Editing a nanobody against a putative restriction endonuclease domain

The target is a putative restriction endonuclease domain-containing protein from Chondromyces apiculatus DSM 436.

Target sequence, possibly one domain of the protein: MGDPAKKRATYADLEAVPEHLVAELSAGVGHTFPRPASPQCRAAGRLCMTVGPPFDMGSGGPGGWHIYVEPELHLGEDVLVPDLAGWRRERGPQMPRAPFFTLPPDWVCEFLSRSMVAEDFYRKVSVYEAAGVTWLWYIEPTMQALDVYHLGPQKRWTLQMRIQDVTTVRAPPFDAVALDLTALWEGLADEAPGGG

Starting nanobody, numbered sequentially along the chain: QVQLQESGGGLVQAGGSLRLSCAASAANLDDSFNGWYRQAPGKERAAAAAATRFGSTFAADSVKGRFTISRDNAKNTVYLQMNSLKPEDTAVYYCAALDLNGDIRRYWGQGTQVTVSS

The two are predicted to dock like this:
């Protein structure tokens, strides 16, 4: 029990949120966001089209993953919706029977806009840490920047790679293929500057 | 190791303004998220405003339009401009940095009191 004037939020409270909003729950507090119709949404789609074929579908790469867009994750009592997430096939079922996942992903990707309040980003990475997510990508699309973090054996996020203004990269956990990020960055050049 | 030093707090009349400063030492602002948090008596510490290492800024709904975070990378200083202050803004204000270089680590300043009188 946190603040007596505010009872802990539950999943039922998230279900009451209008469908046009994205709702998350962490540390007993509900958070709502507009659905992105922004450069973030386009960038996430482009990244999915870049990572999905070689790693989910085995086309031009080793396969071995299930990649999802905006999966709803139930990690203990927390509910998060990353921009993308991935499971290695040997760990995860193809499609859960519920409209959400309770098995923590092996990889999550967070874009600017949905995680840009510093408290929200720290809170989200702390939830991923506790759940045992092993790879975290943080992307600032308008800066063409990607940070890759690995959760080491001591349960501490460690920066493995930071790139900016690079079109081709072998980025863990997808380093078996040189990923062409040109399409990811190109679509963002058409958006208004400083709009985030 | 990052060290944060706040200044600029004090007593102000409702409707007035204050500018808080947070000098960072041994830090590169390009490598961290920066934020201002506040804790009113009997309440949990909550984010008021934040800036990403890329310069994008956010503010909590309760202060949106009134508080503005900014950074001066040449001075390694983060600012919080607080306008149209209300008694509800009375709190200890903390500067925070979330270092994204190396480990993901959060650092806090010692806090500065802001008191808004009616």
């Amino acid at each position: 029990m946190g603040d007596p004037a505010k009872k802990r939020a539950t999943y039922a409270d998230l279900e009451a949120v209008p469908e046009h909003l994205v709702a998350e729950l962490s540390a007993g507090v509900g958070h709502t966001f507009p659905r992105p119709a922004s450069p973030q949404c386009r960038a996430a789609g482009r990244l999915c089209m870049t990572v999905g074929p070689p790693f989910d579908m085995g086309s031009g790469g080793p396969g071995g993953w299930h990649i999802y867009v905006e999966p709803e994750l139930h990690l203990g009592e927390d509910v998060l919706v990353p921009d993308l997430a991935g499971w290695r096939r040997e760990r995860g079922p193809q499609m859960p029977r519920a409209p959400f996942f309770t098995l923590p992903p092996d990889w999550v990707c967070e874009f600017l806009s949905r995680s840009m309040v510093a408290e929200d980003f720290y809170r989200k990475v702390s939830v991923y840490e506790a759940a045992g997510v092993t790879w975290l990508w943080y992307i600032e699309p308008t800066m063409q920047a990607l940070d890759v973090y690995h959760l080491g054996p001591q349960k501490r996020w460690t920066l493995q790679m930071r790139i900016q203004d690079v079109t081709t990269v072998r980025a863990p956990p997808f380093d078996a293929v040189a990923l062409d990020l040109t399409a990811l960055w190109e679509g963002l050049a058409d958006e208004a500057p400083g709009g985030g | 190791q990052v060290q944060l030093q706040e200044s600029g707090g004090g007593l102000v009349q409702a409707g007035g303004s204050l500018r808080l400063s947070c000098a960072a030492s041994a830090a590169n602002l390009d490598d961290s998220f920066n934020g201002w948090y506040r804790q009113a008596p009997g309440k949990e510490r909550a984010a008021a405003a934040a800036a990403t290492r890329f310069g994008s800024t956010f503010a909590a709904d309760s202060v949106k339009g009134r508080f503005t975070i900014s950074r001066d990378n040449a001075k390694n200083t983060v600012y919080l401009q607080m306008n149209s202050l209300k008694p509800e803004d009375t709190a200890v204000y903390y500067c925070a940095a979330l270092d994204l270089n190396g480990d993901i680590r959060r650092y806090w300043g010692q806090g500065t009191q802001v008191t808004v009188s009616s």

All structures and binding effects described here were computed, and none was measured.

The first step, F33K/R106P, was predicted to destabilize the complex. In CDR1, F33 had rested against the target's A118, F121 and Y138. Lysine kept only Y138 of these and formed a salt bridge with target D147, but lay near the like charge of target R162. In CDR3, proline still touched target Y122 but lacked the arginine's salt bridge to target E119. The pose shifted, and binder L100 lost its backbone hydrogen bonds to target Y149 and R162. Either edit could have been responsible, and the starting design remained the current lead.

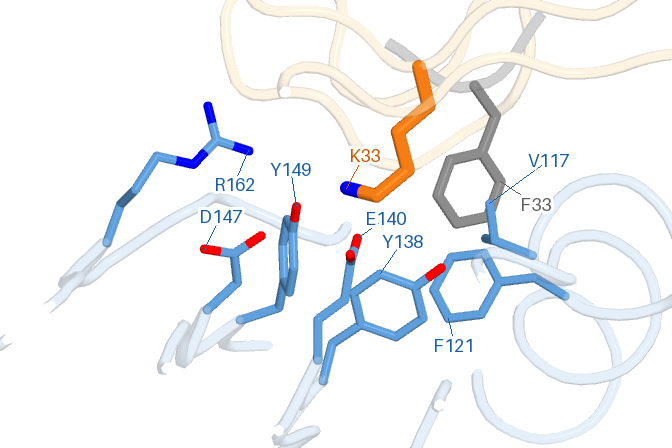
F33K near target F121, Y138, D147 and R162, with the old side chain gray, the new one orange and target residues blue. Dashes in these pictures mark polar contacts in a single prediction; a bond that most other predictions lack is treated as absent in the text.

The next step, F54K in CDR2, was predicted to destabilize the complex greatly and was dropped. The phenylalanine had covered the target's E140, M143 and A145, whereas the lysine variant could not be docked with confidence. Although E140 offered an opposite charge, this patch probably needed a broad nonpolar face, which a flexible, charged chain cannot supply.

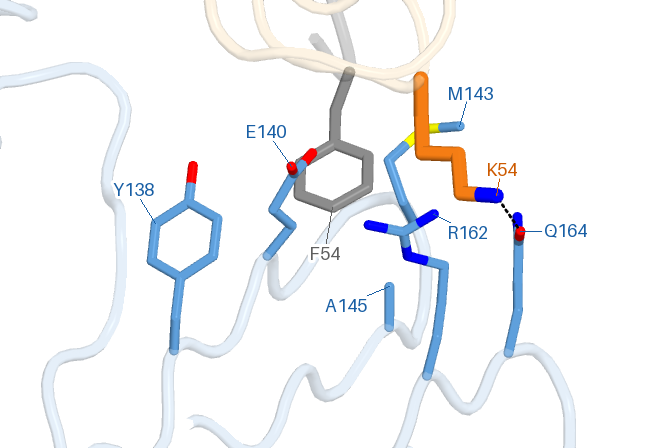
F54K beside target E140, M143 and A145.

With L98V in CDR3, the prediction was a more stable complex. Leucine had touched the target's F121 and Y122, and valine retained only Y122. Meanwhile, binder I104 gained contact with Y122, and binder T52 with target L112. The shorter side chain may have let its neighbors settle closer to the target. This variant became the current lead.

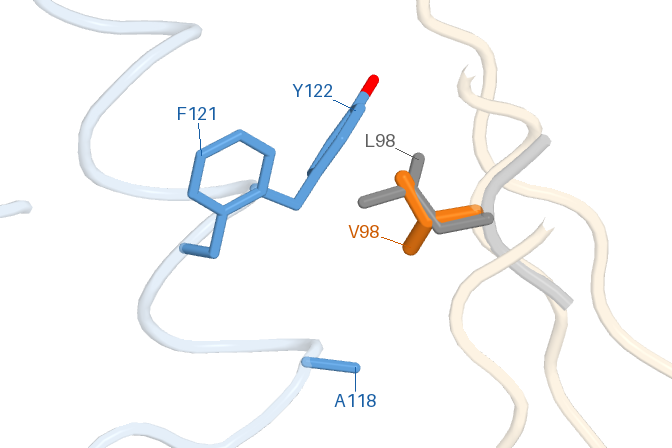
L98V with target A118, F121 and Y122.

Large destabilization was predicted for F33N/G102E, which was not kept. Asparagine at 33 stayed against target A118, gave up target F121 and made a hydrogen bond to target Y138. Glutamate at 102 in CDR3 preserved the glycine's backbone bond to target L159, but binder D103 lost its hydrogen bond to target T158, and binder I104 lost its backbone bond to target W157. CDR3 may have fitted less well along that target strand, though this step could not separate the edits.

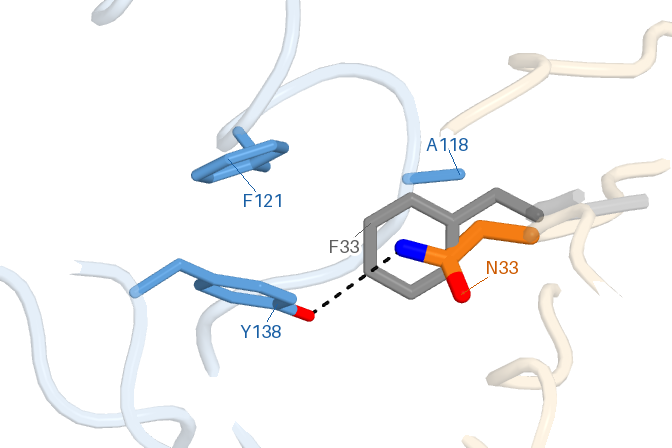
F33N among target A118, F121 and Y138.

The CDR3 pair I104E/R105Q was predicted to destabilize the complex severely. I104 had nestled among the target's Y122, V125, Y149 and W157, while R105 had leaned against target R156 despite their like charges. No reliable pose emerged for the variant. Placing a carboxylate in a largely nonpolar pocket was the likelier problem, although R105Q may have contributed. The current lead stood.

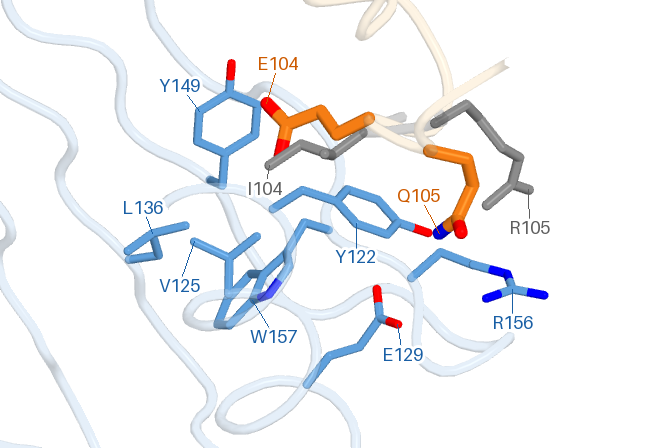
I104E/R105Q laid onto the earlier design's pose, near target Y122, V125, Y149, R156 and W157.

D103L, also in CDR3, was predicted to make the complex less stable and was set aside. The aspartate's hydrogen bond to target T158 gave way to a leucine contact with target R156. Binder I104 gained a backbone hydrogen bond to R156, while binder F33 lost touch with target Y138. Leucine has no side-chain group for hydrogen bonding, so the result suggested that this site preferred a polar partner.

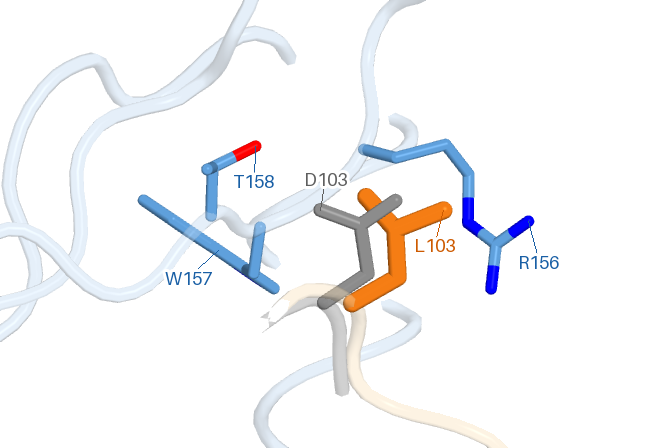
D103L alongside target R156, W157 and T158.

F33N/N101G was predicted to stabilize the complex and became the current lead. Asparagine at 33 again exchanged the phenylalanine's aromatic contacts for a hydrogen bond to target Y138, which binder L100 now touched too. Position 101 in CDR3 only grazed target L159 and R162 before and after, so any benefit of glycine may have come from backbone freedom. The earlier F33N/G102E had been built on the same design, making the partner edit the difference: G102E may have hurt, N101G may have helped, or both.

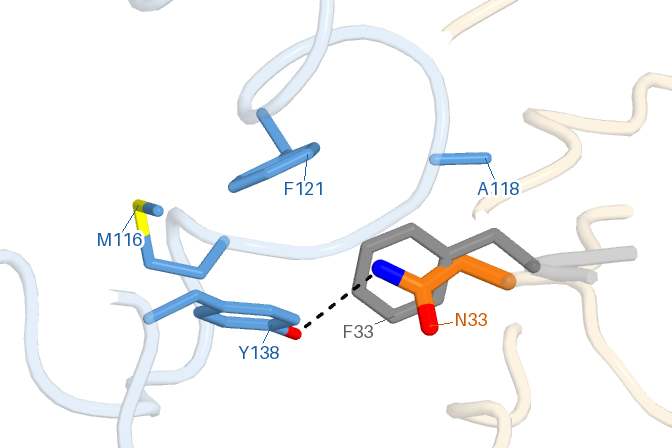
F33N near target M116, A118, F121 and Y138.

For N34S/I104G, the prediction was a far less stable complex, and both edits were discarded. N34 in CDR1 had made no consistent contact with the target. I104, by contrast, had filled the space among target F121, Y122, V125, Y149 and W157. The variant had no trustworthy pose. Glycine would leave that pocket empty, making it the more plausible cause, though it was not tested alone.

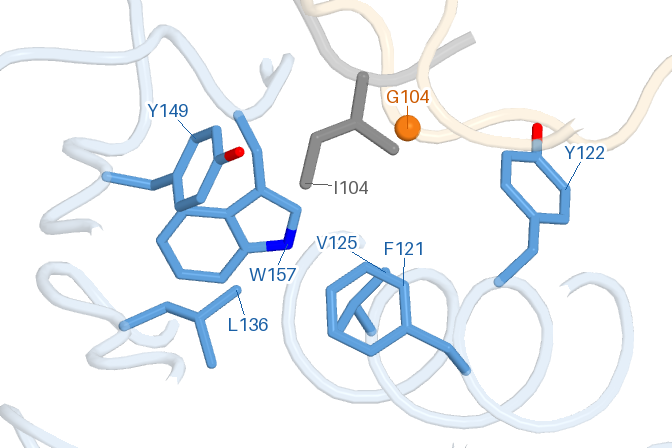
I104G laid onto the earlier design's pose, among target F121, Y122, V125, Y149 and W157.

T52L/G101P was predicted to destabilize the complex sharply, leaving the current lead in place. T52 in CDR2 had lain against target L112, and G101 had only brushed target L159 and R162. The variant's position on the target was too uncertain to read new contacts. Proline might have restricted the CDR3 backbone, or leucine might have crowded the CDR2 site.

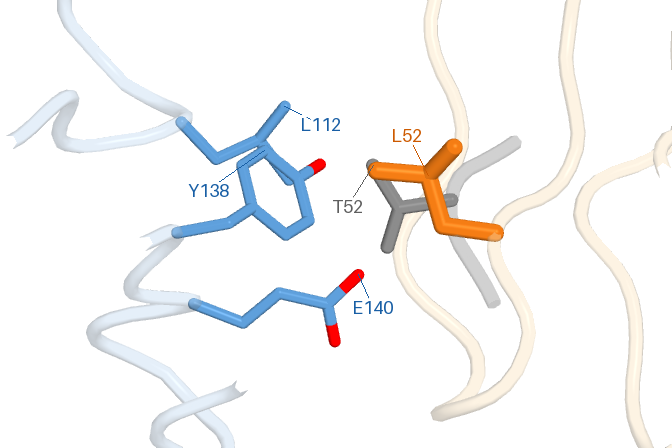
T52L beside target L112, Y138 and E140.

The step N33I left predicted stability essentially unchanged. Isoleucine kept the contact with target A118, replaced the hydrogen bond to target Y138 with a nonpolar contact, and reached target F121. Polar bonding and hydrophobic packing seemed to be roughly interchangeable here. The current lead kept its asparagine.

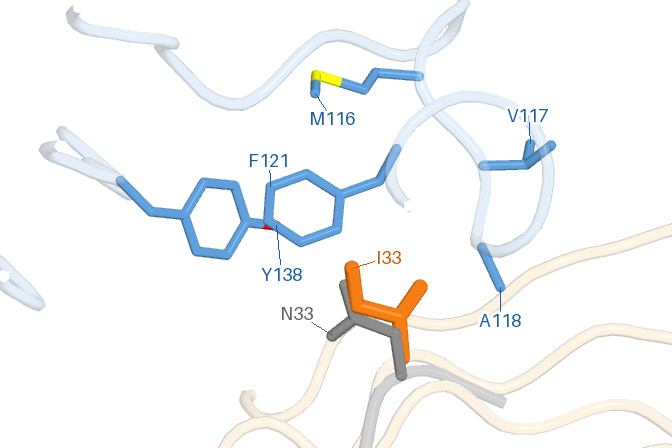
N33I with target A118, F121 and Y138.

D103W was predicted to destabilize the complex greatly and was not carried forward. Aspartate had touched target R156 and hydrogen-bonded to target T158, whereas tryptophan merely skimmed R156, W157 and T158 on the target. The backbone bond between binder I104 and target W157 also disappeared. Together with D103L, this suggested that hydrophobic bulk was a poor substitute for a small polar side chain.

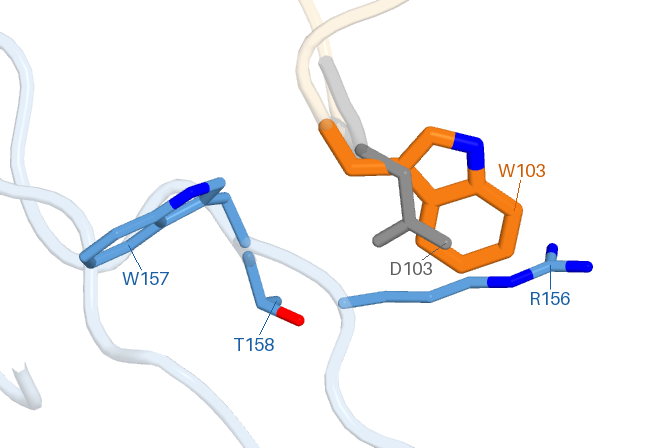
D103W next to target R156, W157 and T158.

A less stable complex was predicted for N34E/T52L, so the current lead was unchanged. Position 34 had no lasting target contact with either side chain, and leucine at 52 met target L112 just as threonine had. Binder R53 lost its contact with target R162, but the contacts did not clearly explain the outcome. Because T52L allowed a pose here, proline became the stronger suspect in T52L/G101P.

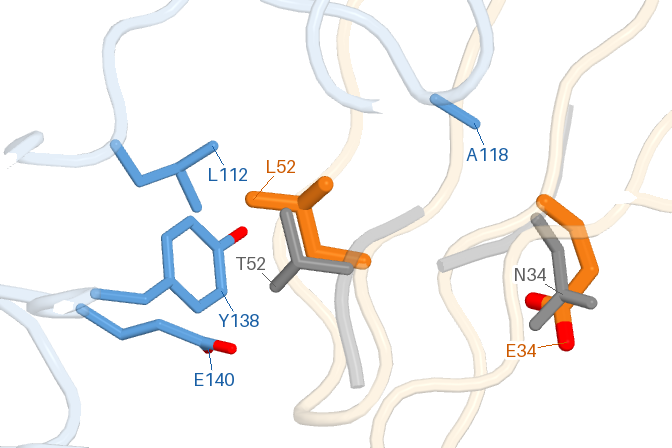
N34E/T52L near target L112, A118, Y138 and E140.

F58Y/R106L was predicted to stabilize the complex, and both edits entered the current lead. Tyrosine at 58 in CDR2 kept the phenylalanine's contacts with target R114 and V117. Leucine at 106 surrendered the salt bridge to target E119 but lay against both E119 and Y122. Binder V98 lost touch with Y122, while new hydrogen bonds joined binder N33 to the backbone of target V117, and the backbone of binder A59 to target R114. A closer fit along this target loop may explain the gain, but neither edit could be credited alone.

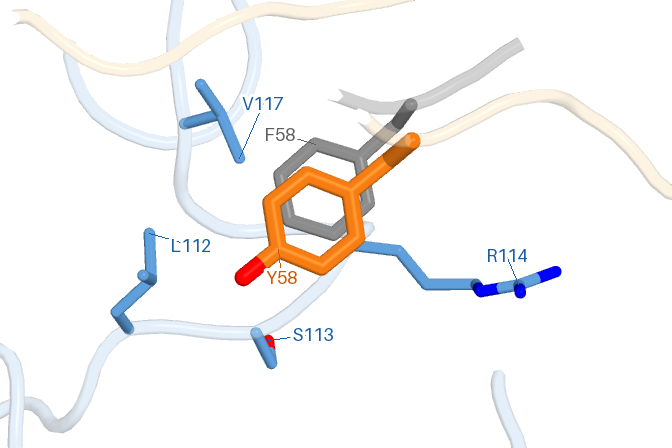
F58Y beside target L112, S113, R114 and V117.

D31Y/I104M brought a large predicted destabilization and was dropped. In CDR1, tyrosine replaced the salt bridge to target R162 with contacts to R162 and D147, including a hydrogen bond to the latter. Methionine at 104 stayed in the pocket but lost target Y122 and the backbone bond to target W157. The newly gained hydrogen bonds from binder N33 and A59 vanished, as did that from binder L100 to target R162. The lost charge pair, the altered pocket fit or both could have been responsible.

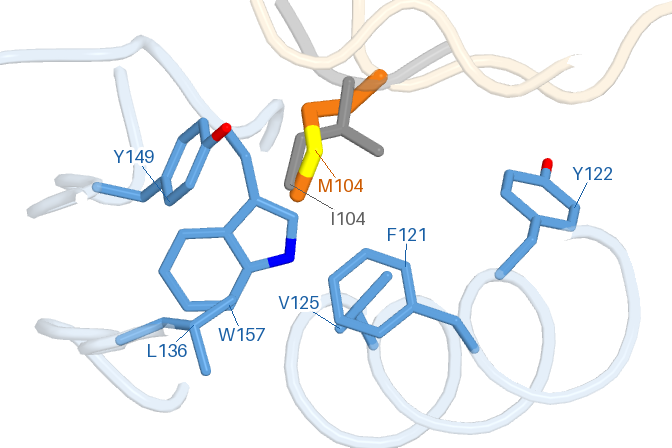
I104M among target F121, Y122, V125, Y149 and W157.

G102Y/D103T made little difference to predicted stability and was not adopted. Tyrosine at 102 maintained the backbone bond to target L159 and added a contact with target T158. Threonine at 103 hydrogen-bonded to the backbone of target W157, replacing the aspartate's bond to T158. This fitted a preference for small polar residues at 103, although the tyrosine may have compensated. Binder I104 lost its backbone bond to W157, so that loss alone was unlikely to explain the earlier setbacks.

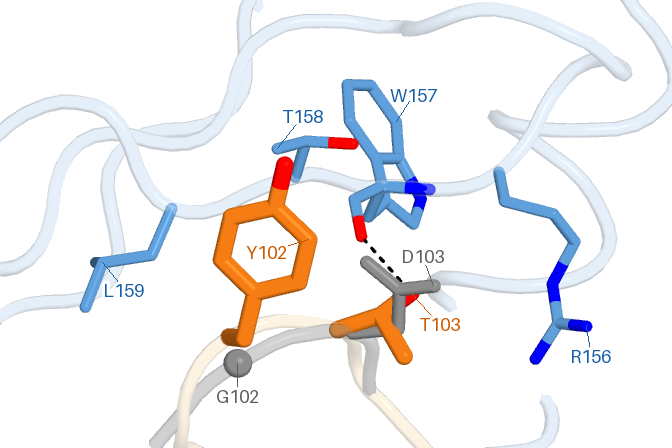
G102Y/D103T along target R156, W157, T158 and L159.

N34M/G102Y was predicted to leave the complex about as stable as before, and the current lead remained. Position 34 stayed at the fringe, near target A118, and tyrosine at 102 again kept the backbone bond to target L159. Binder R53 gained a salt bridge to target E140, while binder D103 and I104 lost their hydrogen bonds to target T158 and W157, respectively. These changes may have offset one another.

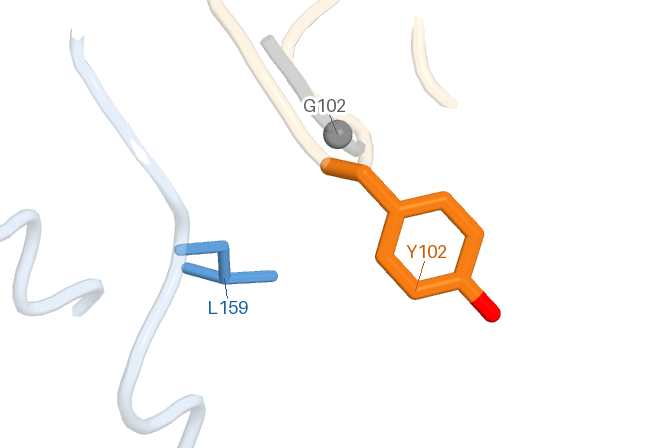
G102Y next to target L159.

The best design overall carried F33N/F58Y/L98V/N101G/R106L. It was predicted to form a far more stable complex than the starting nanobody, with a confidently modelled interface.

Its sequence: QVQLQESGGGLVQAGGSLRLSCAASAANLDDSNNGWYRQAPGKERAAAAAATRFGSTYAADSVKGRFTISRDNAKNTVYLQMNSLKPEDTAVYYCAAVDLGGDIRLYWGQGTQVTVSS

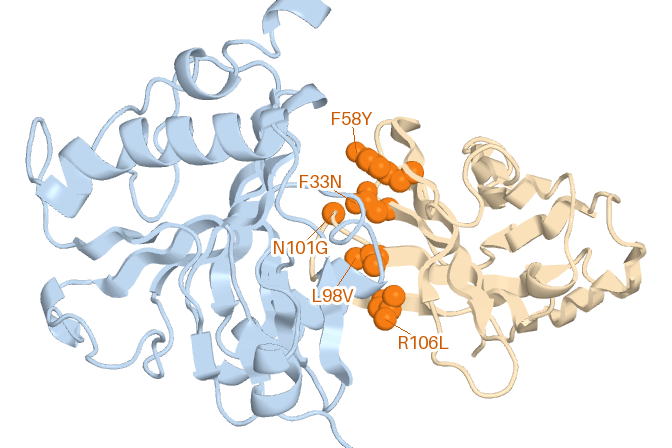
The whole final complex, with the target pale blue, the binder pale orange and side chains that differ from the start as orange spheres.

The predictions favored hydrophobic side chains at the binder's main anchors. Phenylalanine at 54 covered target E140, M143, A145 and Q164, and isoleucine at 104 filled the pocket formed by target F121, Y122, V125, Y149 and W157. Around these, they favored the compact V98 against target A118 and F121, and the best design placed L106 against target E119 and Y122 and Y58 against target R114 and V117. Binder position 33 accepted asparagine or isoleucine beside target Y138.

Along the target strand from R156 to L159, the predictions favored a small polar residue at binder 103 and preserved backbone bonding from 102 to L159, with the preceding glycine at 101 possibly helping the loop fit. Salt bridges from binder D31, R53 and D61 to target R162, D147 and R114, respectively, completed the modelled interface, though none was tested alone. The clearest edits to avoid were lysine at 54 and leucine or tryptophan at 103. On the weaker evidence of paired edits, the predictions also disfavored replacing I104 or D31, and introducing proline at 101 or glutamate at 102.